# A nanobody interface with UPF0297 protein GTNG_2488

The target is UPF0297 protein GTNG_2488, from Bacillota.

Target sequence: MSSFDQTMQFHFPEEPAETNVREVLLTVYDALQEKGYNPINQIVGYLLSGDPAYIPRHKDARTLIRKIERDELIEELVKFYLQGQRKG

Starting nanobody: QWQLVESGGGLVQAGGSLRLSCTASGFTISTHDMGWYRQTAGNEREWVAFIDEGGGPFYADSVKGRFTISRDNAKNTVYLQMNSLKPEDTAVYYCATTEEGYSGPTKYWGQGTPVTVSS

The two are predicted to dock like this:
Amino acid sequence: MSSFDQTMQFHFPEEPAETNVREVLLTVYDALQEKGYNPINQIVGYLLSGDPAYIPRHKDARTLIRKIERDELIEELVKFYLQGQRKG
Amino acid sequence: QWQLVESGGGLVQAGGSLRLSCTASGFTISTHDMGWYRQTAGNEREWVAFIDEGGGPFYADSVKGRFTISRDNAKNTVYLQMNSLKPEDTAVYYCATTEEGYSGPTKYWGQGTPVTVSS
């Protein structure tokens, strides 16, 4: 007896917010490093301003980082840092 | 020598429209990232809109749906069409381009064109 519930049309994506943020930031970091920037300075400039000029098009980094709302991105970073510190 | 000259600013009532122009000399806009920024007294310049050399426009959240950035390569000019203007859009608007470098983007700025939106 298989229950057939048509409420599901496809696989649910597994998408924990911190995993998505981590993958995007690592790709953006690598793109910045490959282009000769200081990656931390550029990411911080982007987070503070929203200005896409801080992030290059290389490896689609500009598009990738823009898929996450900046306040969500900052929130995940704060959560990650504070949760890591509490484990000490 | 690279130069950027903005024009088209002025006084407009809330709900109105303006089109800003930025004409470049010394380089070709089609191969560079171009942006619009604005500044109010006592504050740092705020990014407004950006168009990269691939042609994809980007907008700050505060202007999405109201402003449109575009370019005319034949005139070496970037435009900012500003619709549904609000008093909080009052600022001096600057055009800028960036040049890649090892220490980060170097911005070249125009003189600015003032926009006043009255309520």
């Amino acid at each position: 007896m298989s229950s057939f519930d048509q409420t599901m049309q496809f696989h649910f994506p597994e998408e924990p917010a911190e995993t998505n943020v981590r993958e995007v930031l690592l790709t953006v970091y690598d793109a910045l490093q490959e282009k000769g920037y200081n990656p931390i300075n550029q990411i911080v400039g982007y987070l503070l301003s929203g200005d896409p000029a801080y992030i290059p098009r290389h490896k689609d980094a500009r598009t990738l980082i823009r898929k996450i709302e900046r306040d969500e991105l900052i929130e995940e970073l704060v959560k990650f840092y504070l949760q890591g510190q509490r484990k000490g | 020598q690279w130069q950027l000259v903005e024009s088209g600013g002025g006084l407009v009532q809330a709900g109105g429209s303006l089109r800003l122009s930025c004409t470049a000399s010394g380089f070709t806009i089609s191969t560079h990232d171009m942006g619009w920024y604005r500044q109010t007294a006592g504050n740092e310049r705020e990014w407004v809109a950006f168009i990269d050399e691939g042609g994809g426009p980007f907008y700050a959240d505060s202007v999405k749906g109201r402003f449109t950035i575009s370019r005319d390569n034949a005139k070496n000019t970037v435009y900012l069409q500003m619709n549904s203007l609000k008093p909080e859009d009052t600022a001096v608007y600057y055009c800028a381009t960036t040049e890649e470098g090892y220490s980060g983007p170097t911005k070249y700025w125009g003189q600015g064109t003032p926009v006043t939106v009255s309520s």

Every structure and every judgment about binding here comes from computation, not from experiment.

## The far end of CDR2

Round 1 tests Y59→V in the binder, with residues numbered sequentially along each chain. The predicted effect is affinity-neutral. Y59 makes a backbone hydrogen bond to target R66, whereas V59 has no lasting contact. Binder D61 also ceases to sit near the similarly charged target E69, so relief of repulsion may offset the lost bond. The starting design remains the parent, the best design so far, on which each round builds.

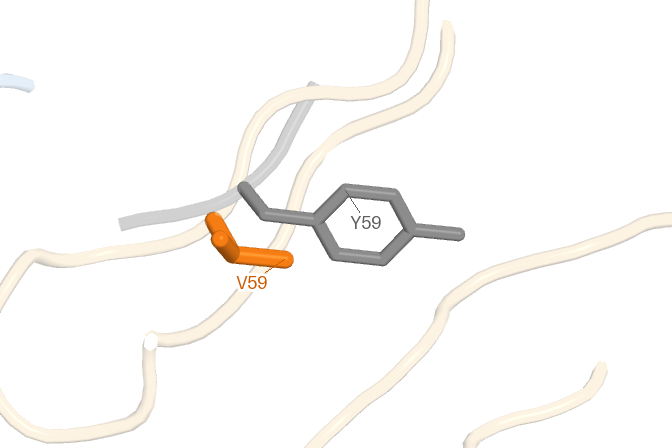
Y59→V, with the old side chain gray and the new one orange; target residues are blue in close-ups, but none is near enough to appear here. Here and below, any dashes link polar atoms that lie close in one sampled model; some don't hold up in repeat predictions, and the text doesn't count them.

In round 2, F58→V renders the binder neither more nor less potent in the prediction, and the parent stays. The F58 ring lies against target P52, R62 and R66, while valine reaches only P52. Binder F50 loses target A53, and binder W47 gains target S49. A smaller hydrophobic group seems to suffice, perhaps because the neighbouring packing adjusts.

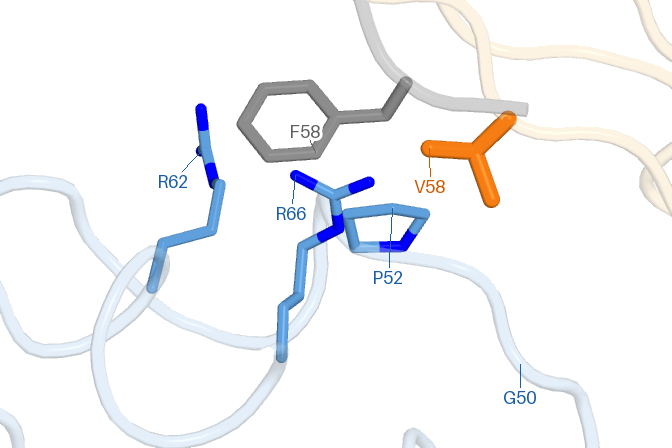
F58→V beside target G50, P52, R62 and R66.

## The middle of CDR3

Round 3 makes Y102→K, which seems to help predicted binding and gives a new parent. Tyrosine only grazes target G36 and Y37, and lysine finds no stable partner. The contacts do not explain the gain.

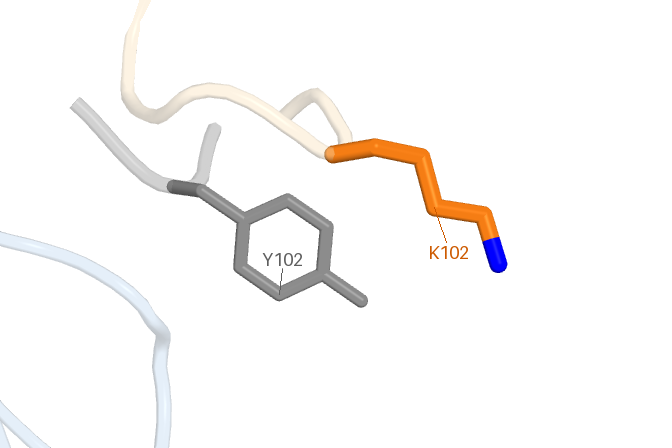
Y102→K, with the old binder laid onto the new pose and no target residue close enough to draw.

## CDR2 beside target P52

Round 4 tries F58→G. With it, the binder is expected to hold the target less avidly, so the parent is kept. Glycine gives up the ring's packing against target P52, R62 and R66, retaining just a brush with R66. Binder D52 also loses its contact with target R57 and its salt bridge to R62, although binder E100 gains packing with target P56. Taken with the valine result, this suggests that position 58 needs some hydrophobic bulk, though not necessarily a ring.

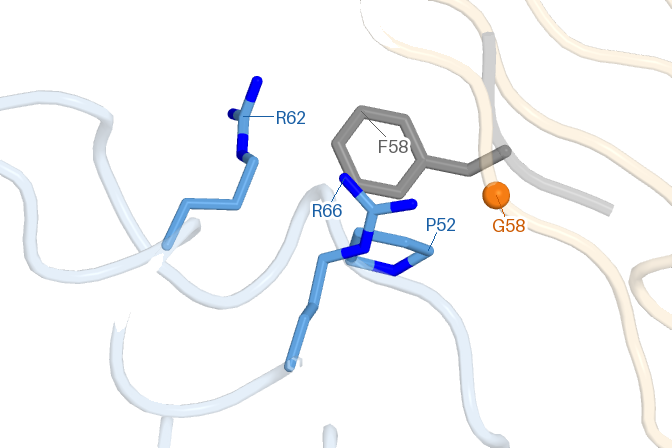
F58→G beside target P52, R62 and R66.

## CDR3 and the surface around target Y37

In round 5, the complex bearing E100→D is predicted to be tighter than the parent's. Either acid forms a salt bridge with target K35, but aspartate adds a hydrogen bond to target Y37. Being one methylene shorter, it probably holds its carboxylate where both partners can reach it. D100 is carried forward alongside K102.

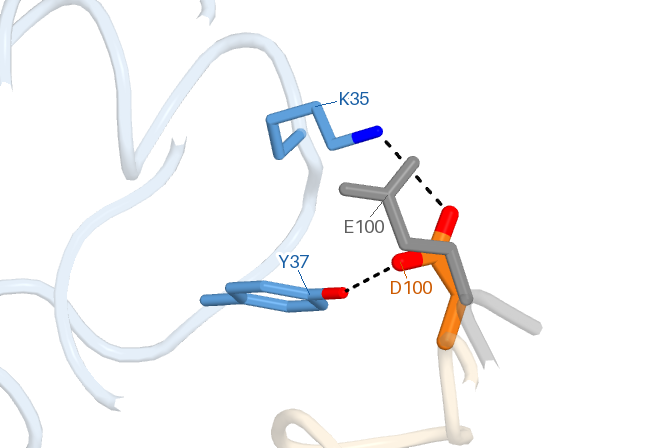
E100→D with target K35 and Y37.

Round 6 tests K107→R, and the prediction, in a word, is worse. K107 forms a salt bridge with target D51, whereas arginine merely skims target A53. Binder D100 also loses its bonds to target K35 and Y37. The charge is unchanged, so the likely difficulty is shape: the longer side chain and its broad guanidinium group may not fit where lysine does. The parent keeps K107.

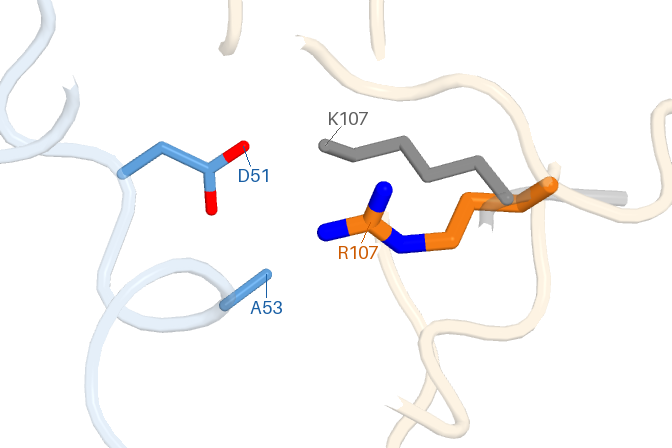
K107→R with target D51 and A53.

In round 7, S103→G is computed to be strongly affinity-reducing and is dropped. Serine makes only light contact with target Y37, N38 and Q42, and glycine does the same with Y37 and A53. However, the pose shifts: binder D52 loses its salt bridge to target R62, and binder D100 parts from target K35 and Y37. Glycine's backbone freedom may unsettle the loop, which would show how a residue with little direct contact can still matter.

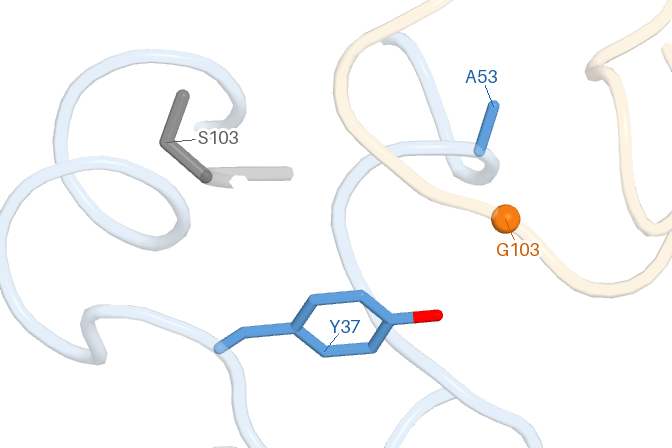
S103→G with target Y37 and A53, the old binder laid onto the new pose.

In round 8, G101→W renders the modelled binder less potent, and the parent stands. Glycine and tryptophan alike make only glancing contact with target Y37, so the large ring earns no real packing. The contacts offer no clear cause for the decline.

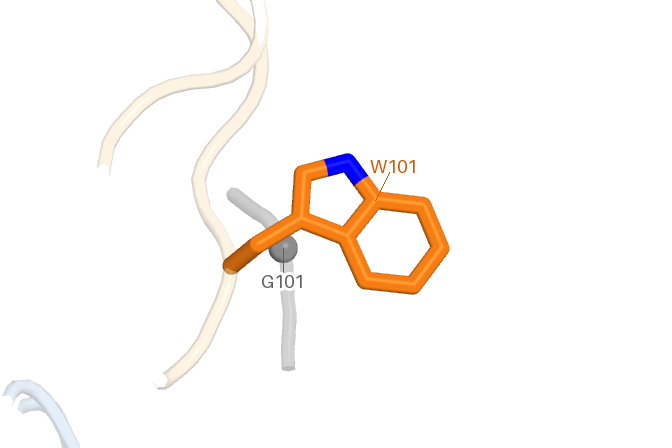
G101→W, with no target residue near enough to be shown.

Round 9 combines a CDR2 substitution with changes in CDR3: G56→P/D100→L/K102→Y/G104→A. The set seems to help computed binding and becomes the parent.

Where G56 has no consistent partner, binder P56 rests against target R66. L100 trades aspartate's salt bridge to target K35 and hydrogen bond to Y37 for packing against target Y37, Y54, I55 and P56, a largely hydrophobic patch that suits leucine. K102 only brushes target G36, but the restored Y102 lies against target Y37 and N38 and hydrogen-bonds to N38, backbone to backbone. A104 replaces glycine's faint contact with target Y37 and Q42 with a backbone hydrogen bond to Q42.

Nearby, binder T98 gains packing with target A53, G101 a backbone hydrogen bond to target Q42, and S103 a hydrogen bond to target N41, while P105 leaves target Y37. Proline and alanine both restrict the backbone more than glycine does and may help settle the loops. Since the substitutions arrive together, this round cannot divide the credit.

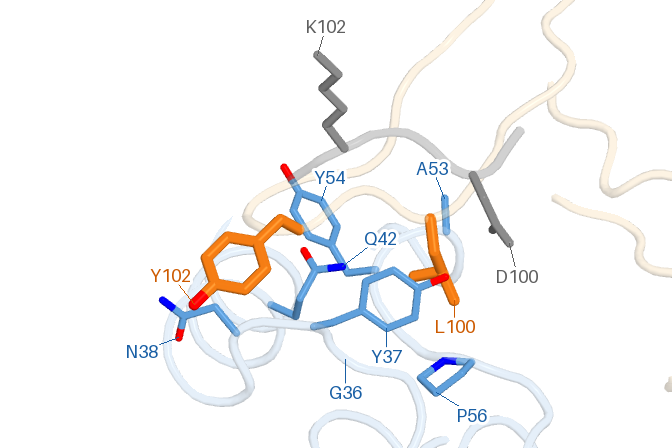
D100→L/K102→Y with target G36, Y37, N38, Q42, A53, Y54 and P56, the old binder laid onto the new pose.

With Y102→A in round 10, the binder is predicted to bind less avidly, so Y102 stays. Tyrosine's packing against target Y37 and N38 and its backbone bond to N38 give way to slight contact with Y37 and Q42. The hydrogen bonds from binder S103 to target N41 and from A104 to target Q42 disappear too. Alanine has the same backbone groups, so the ring probably holds this stretch in position. In round 3, replacing a scarcely engaged tyrosine with lysine is favourable, which suggests that the ring's value depends on the surrounding loop.

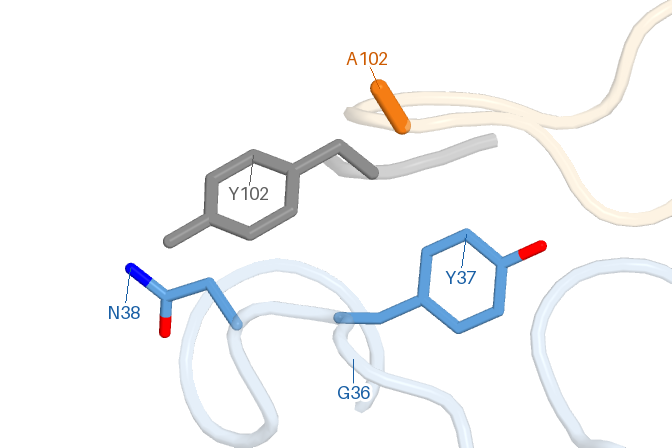
Y102→A with target G36, Y37 and N38.

## CDR2 and the target's arginines

In round 11, the complex bearing D52→W is predicted to be about as tight as the parent's, and D52 is retained. Aspartate lies against target R57 and forms a salt bridge with R62. Tryptophan instead packs against both arginines, while binder D33 gains a salt bridge to R57. Aromatic rings pair well with guanidinium groups, and this, with the new charge pair, may repay the loss.

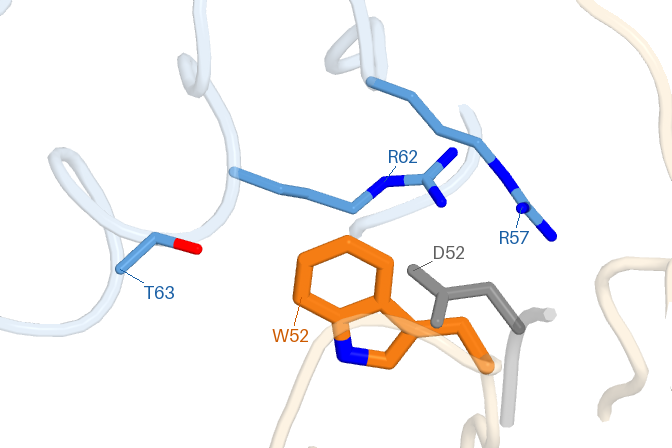
D52→W with target R57, R62 and T63.

Round 12 makes P56→G, and the predicted outcome, in brief, is much worse. Proline's packing against target R66 vanishes, and glycine supplies no regular contact. R66 exchanges its hydrogen bond with the binder's P57 backbone for one with Y59, and now lies near the positive binder K64. Farther off, binder L100 loses target Y54 and P56. This reversal isolates one substitution from round 9 and shows that the proline matters in this parent, plausibly by stiffening CDR2. It stays.

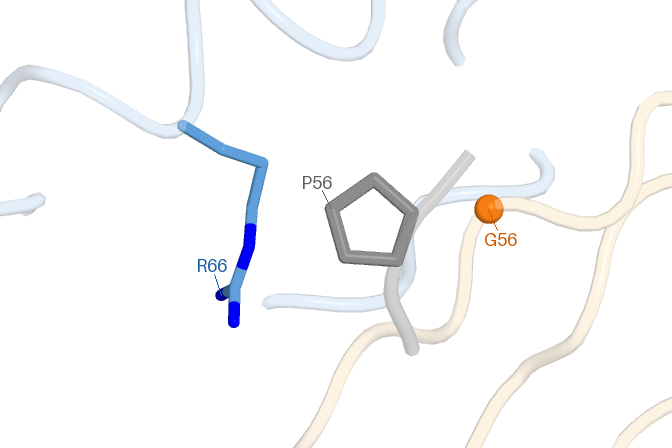
P56→G beside target R66.

## Across CDR2 and CDR3

Round 13 tests F58→Y/G101→F/A104→G/K107→I, a set computed to be strongly affinity-reducing. In the parent, F58 lies against target P52, R62 and R66, the G101 and A104 backbones bond to target Q42, and K107 pairs with target D51. The variant cannot be placed reliably on the target, so its contacts are unknown. Isoleucine cannot form a salt bridge, but no single substitution can be blamed. None is kept.

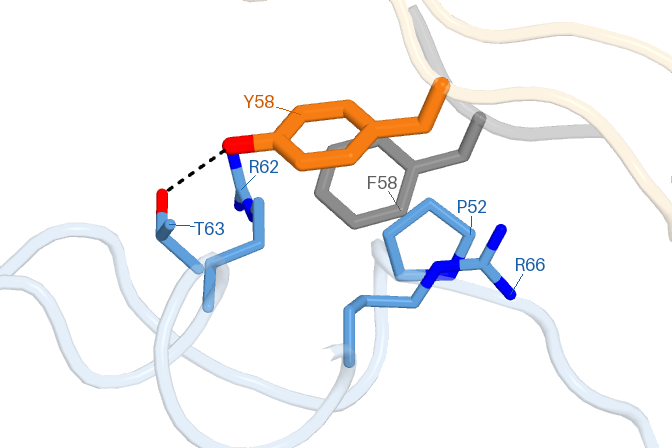
F58→Y with target P52, R62, T63 and R66.

In round 14, D52→Y renders the binder far less potent in the prediction and is discarded. Like tryptophan, tyrosine packs against target R57 and R62 and forfeits aspartate's salt bridge, so that loss alone cannot explain the result. Here, though, binder D33 gains no bridge, and binder P56 and P57 lose their hold on target R66. New contacts from binder W47 and Y59 to R66, and from F58 to target T63, apparently fail to compensate. The rearrangement around R66 may be what separates the two aromatic variants.

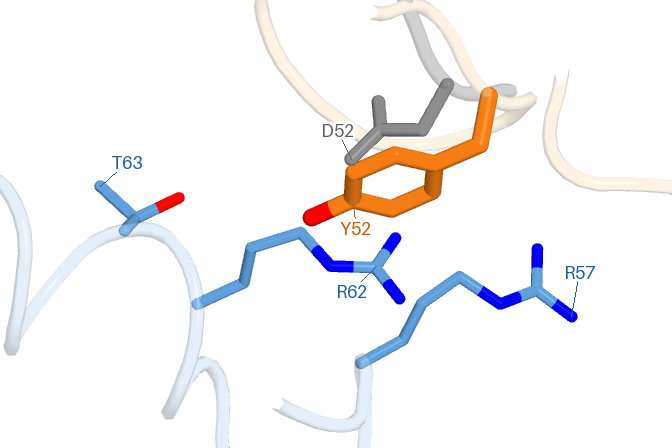
D52→Y with target R57, R62 and T63.

Round 15 makes P105→T, which seems to hurt modelled binding, leaving the parent unchanged. Proline rests against target A53 and Y54, while threonine keeps only Y54. Binder L100 also loses target Y54 and P56, and G101 loses its backbone bond to target Q42. Proline's rigid ring probably positions the neighbouring residues as well as supplying packing of its own.

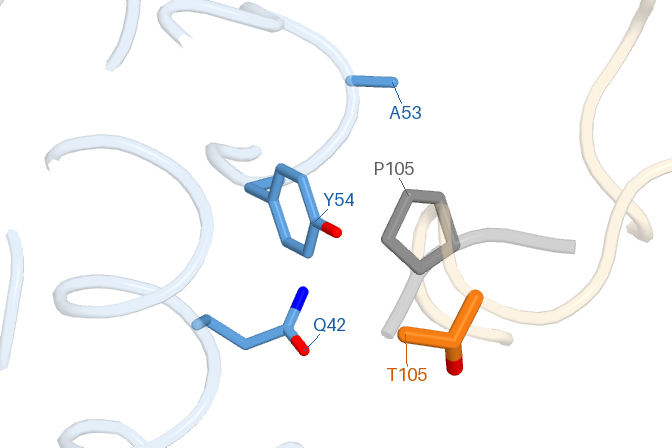
P105→T with target Q42, A53 and Y54.

With F50→D/G101→Y/Y102→Q/S103→T in round 16, the binder is expected to bind far less avidly, and the set is rejected. In the parent, F50 covers target P52, A53 and R62, while G101, Y102 and S103 hydrogen-bond to target Q42, N38 and N41, respectively. No trustworthy arrangement of the new complex emerges. Burying a charge in place of F50 could be costly, as could disturbing CDR3, but these effects cannot be separated.

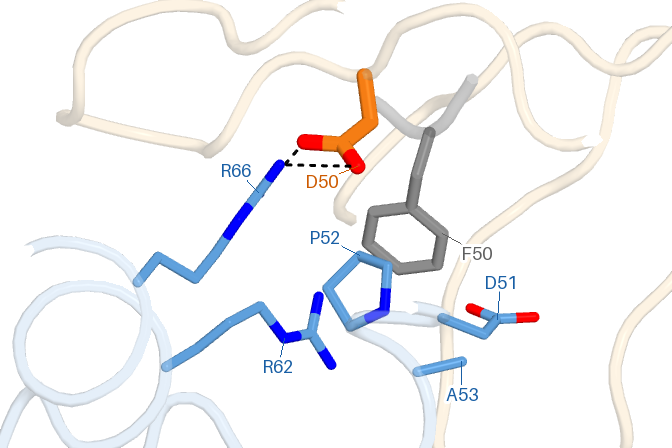
F50→D with target D51, P52, A53, R62 and R66.

## The whole interface

The best design is the parent from round 9, which differs from the start by G56→P/E100→L/G104→A. Its predicted binding is far better than that of the start, and its interface is modelled with moderate confidence.

Final sequence: QWQLVESGGGLVQAGGSLRLSCTASGFTISTHDMGWYRQTAGNEREWVAFIDEGGPPFYADSVKGRFTISRDNAKNTVYLQMNSLKPEDTAVYYCATTELGYSAPTKYWGQGTPVTVSS

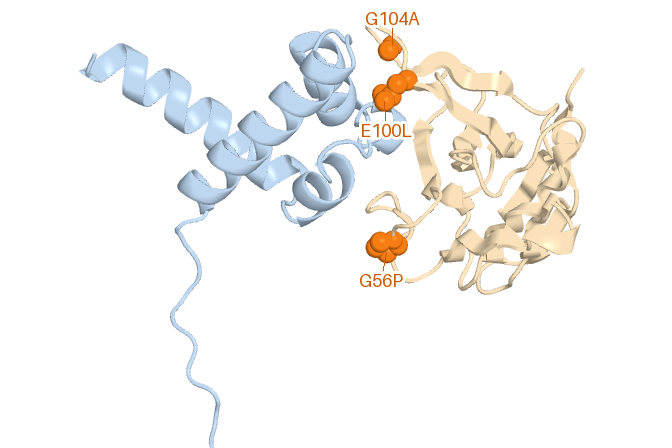
The whole final complex, with the target pale blue, the binder pale orange and the side chains that differ from the start as orange spheres.

Facing target P52, R57, R62 and R66, the predictions favor a binder with proline at 56 and a hydrophobic side chain at 58. Binder D33, D52 and E53 supply salt bridges to R57 or R62, and tryptophan is tolerated at 52. The binder's aromatic Y37, W47 and F50 cover target G50 to A53, although none is tested alone.

In CDR3, the favored combination places leucine at 100 against the target's hydrophobic patch, with G101, Y102, S103 and A104 hydrogen-bonding along target N38, N41 and Q42. Proline at 105 meets target A53 and Y54, and lysine at 107 pairs with target D51.

The predictions argue against glycine at binder positions 56, 58 and 103, tyrosine at 52, tryptophan at 101, alanine at 102, threonine at 105 and arginine at 107. Most of these also disrupt contacts made by other residues, so the favored side chains appear to be those that both suit their own patch of the target and preserve the shape of the loops.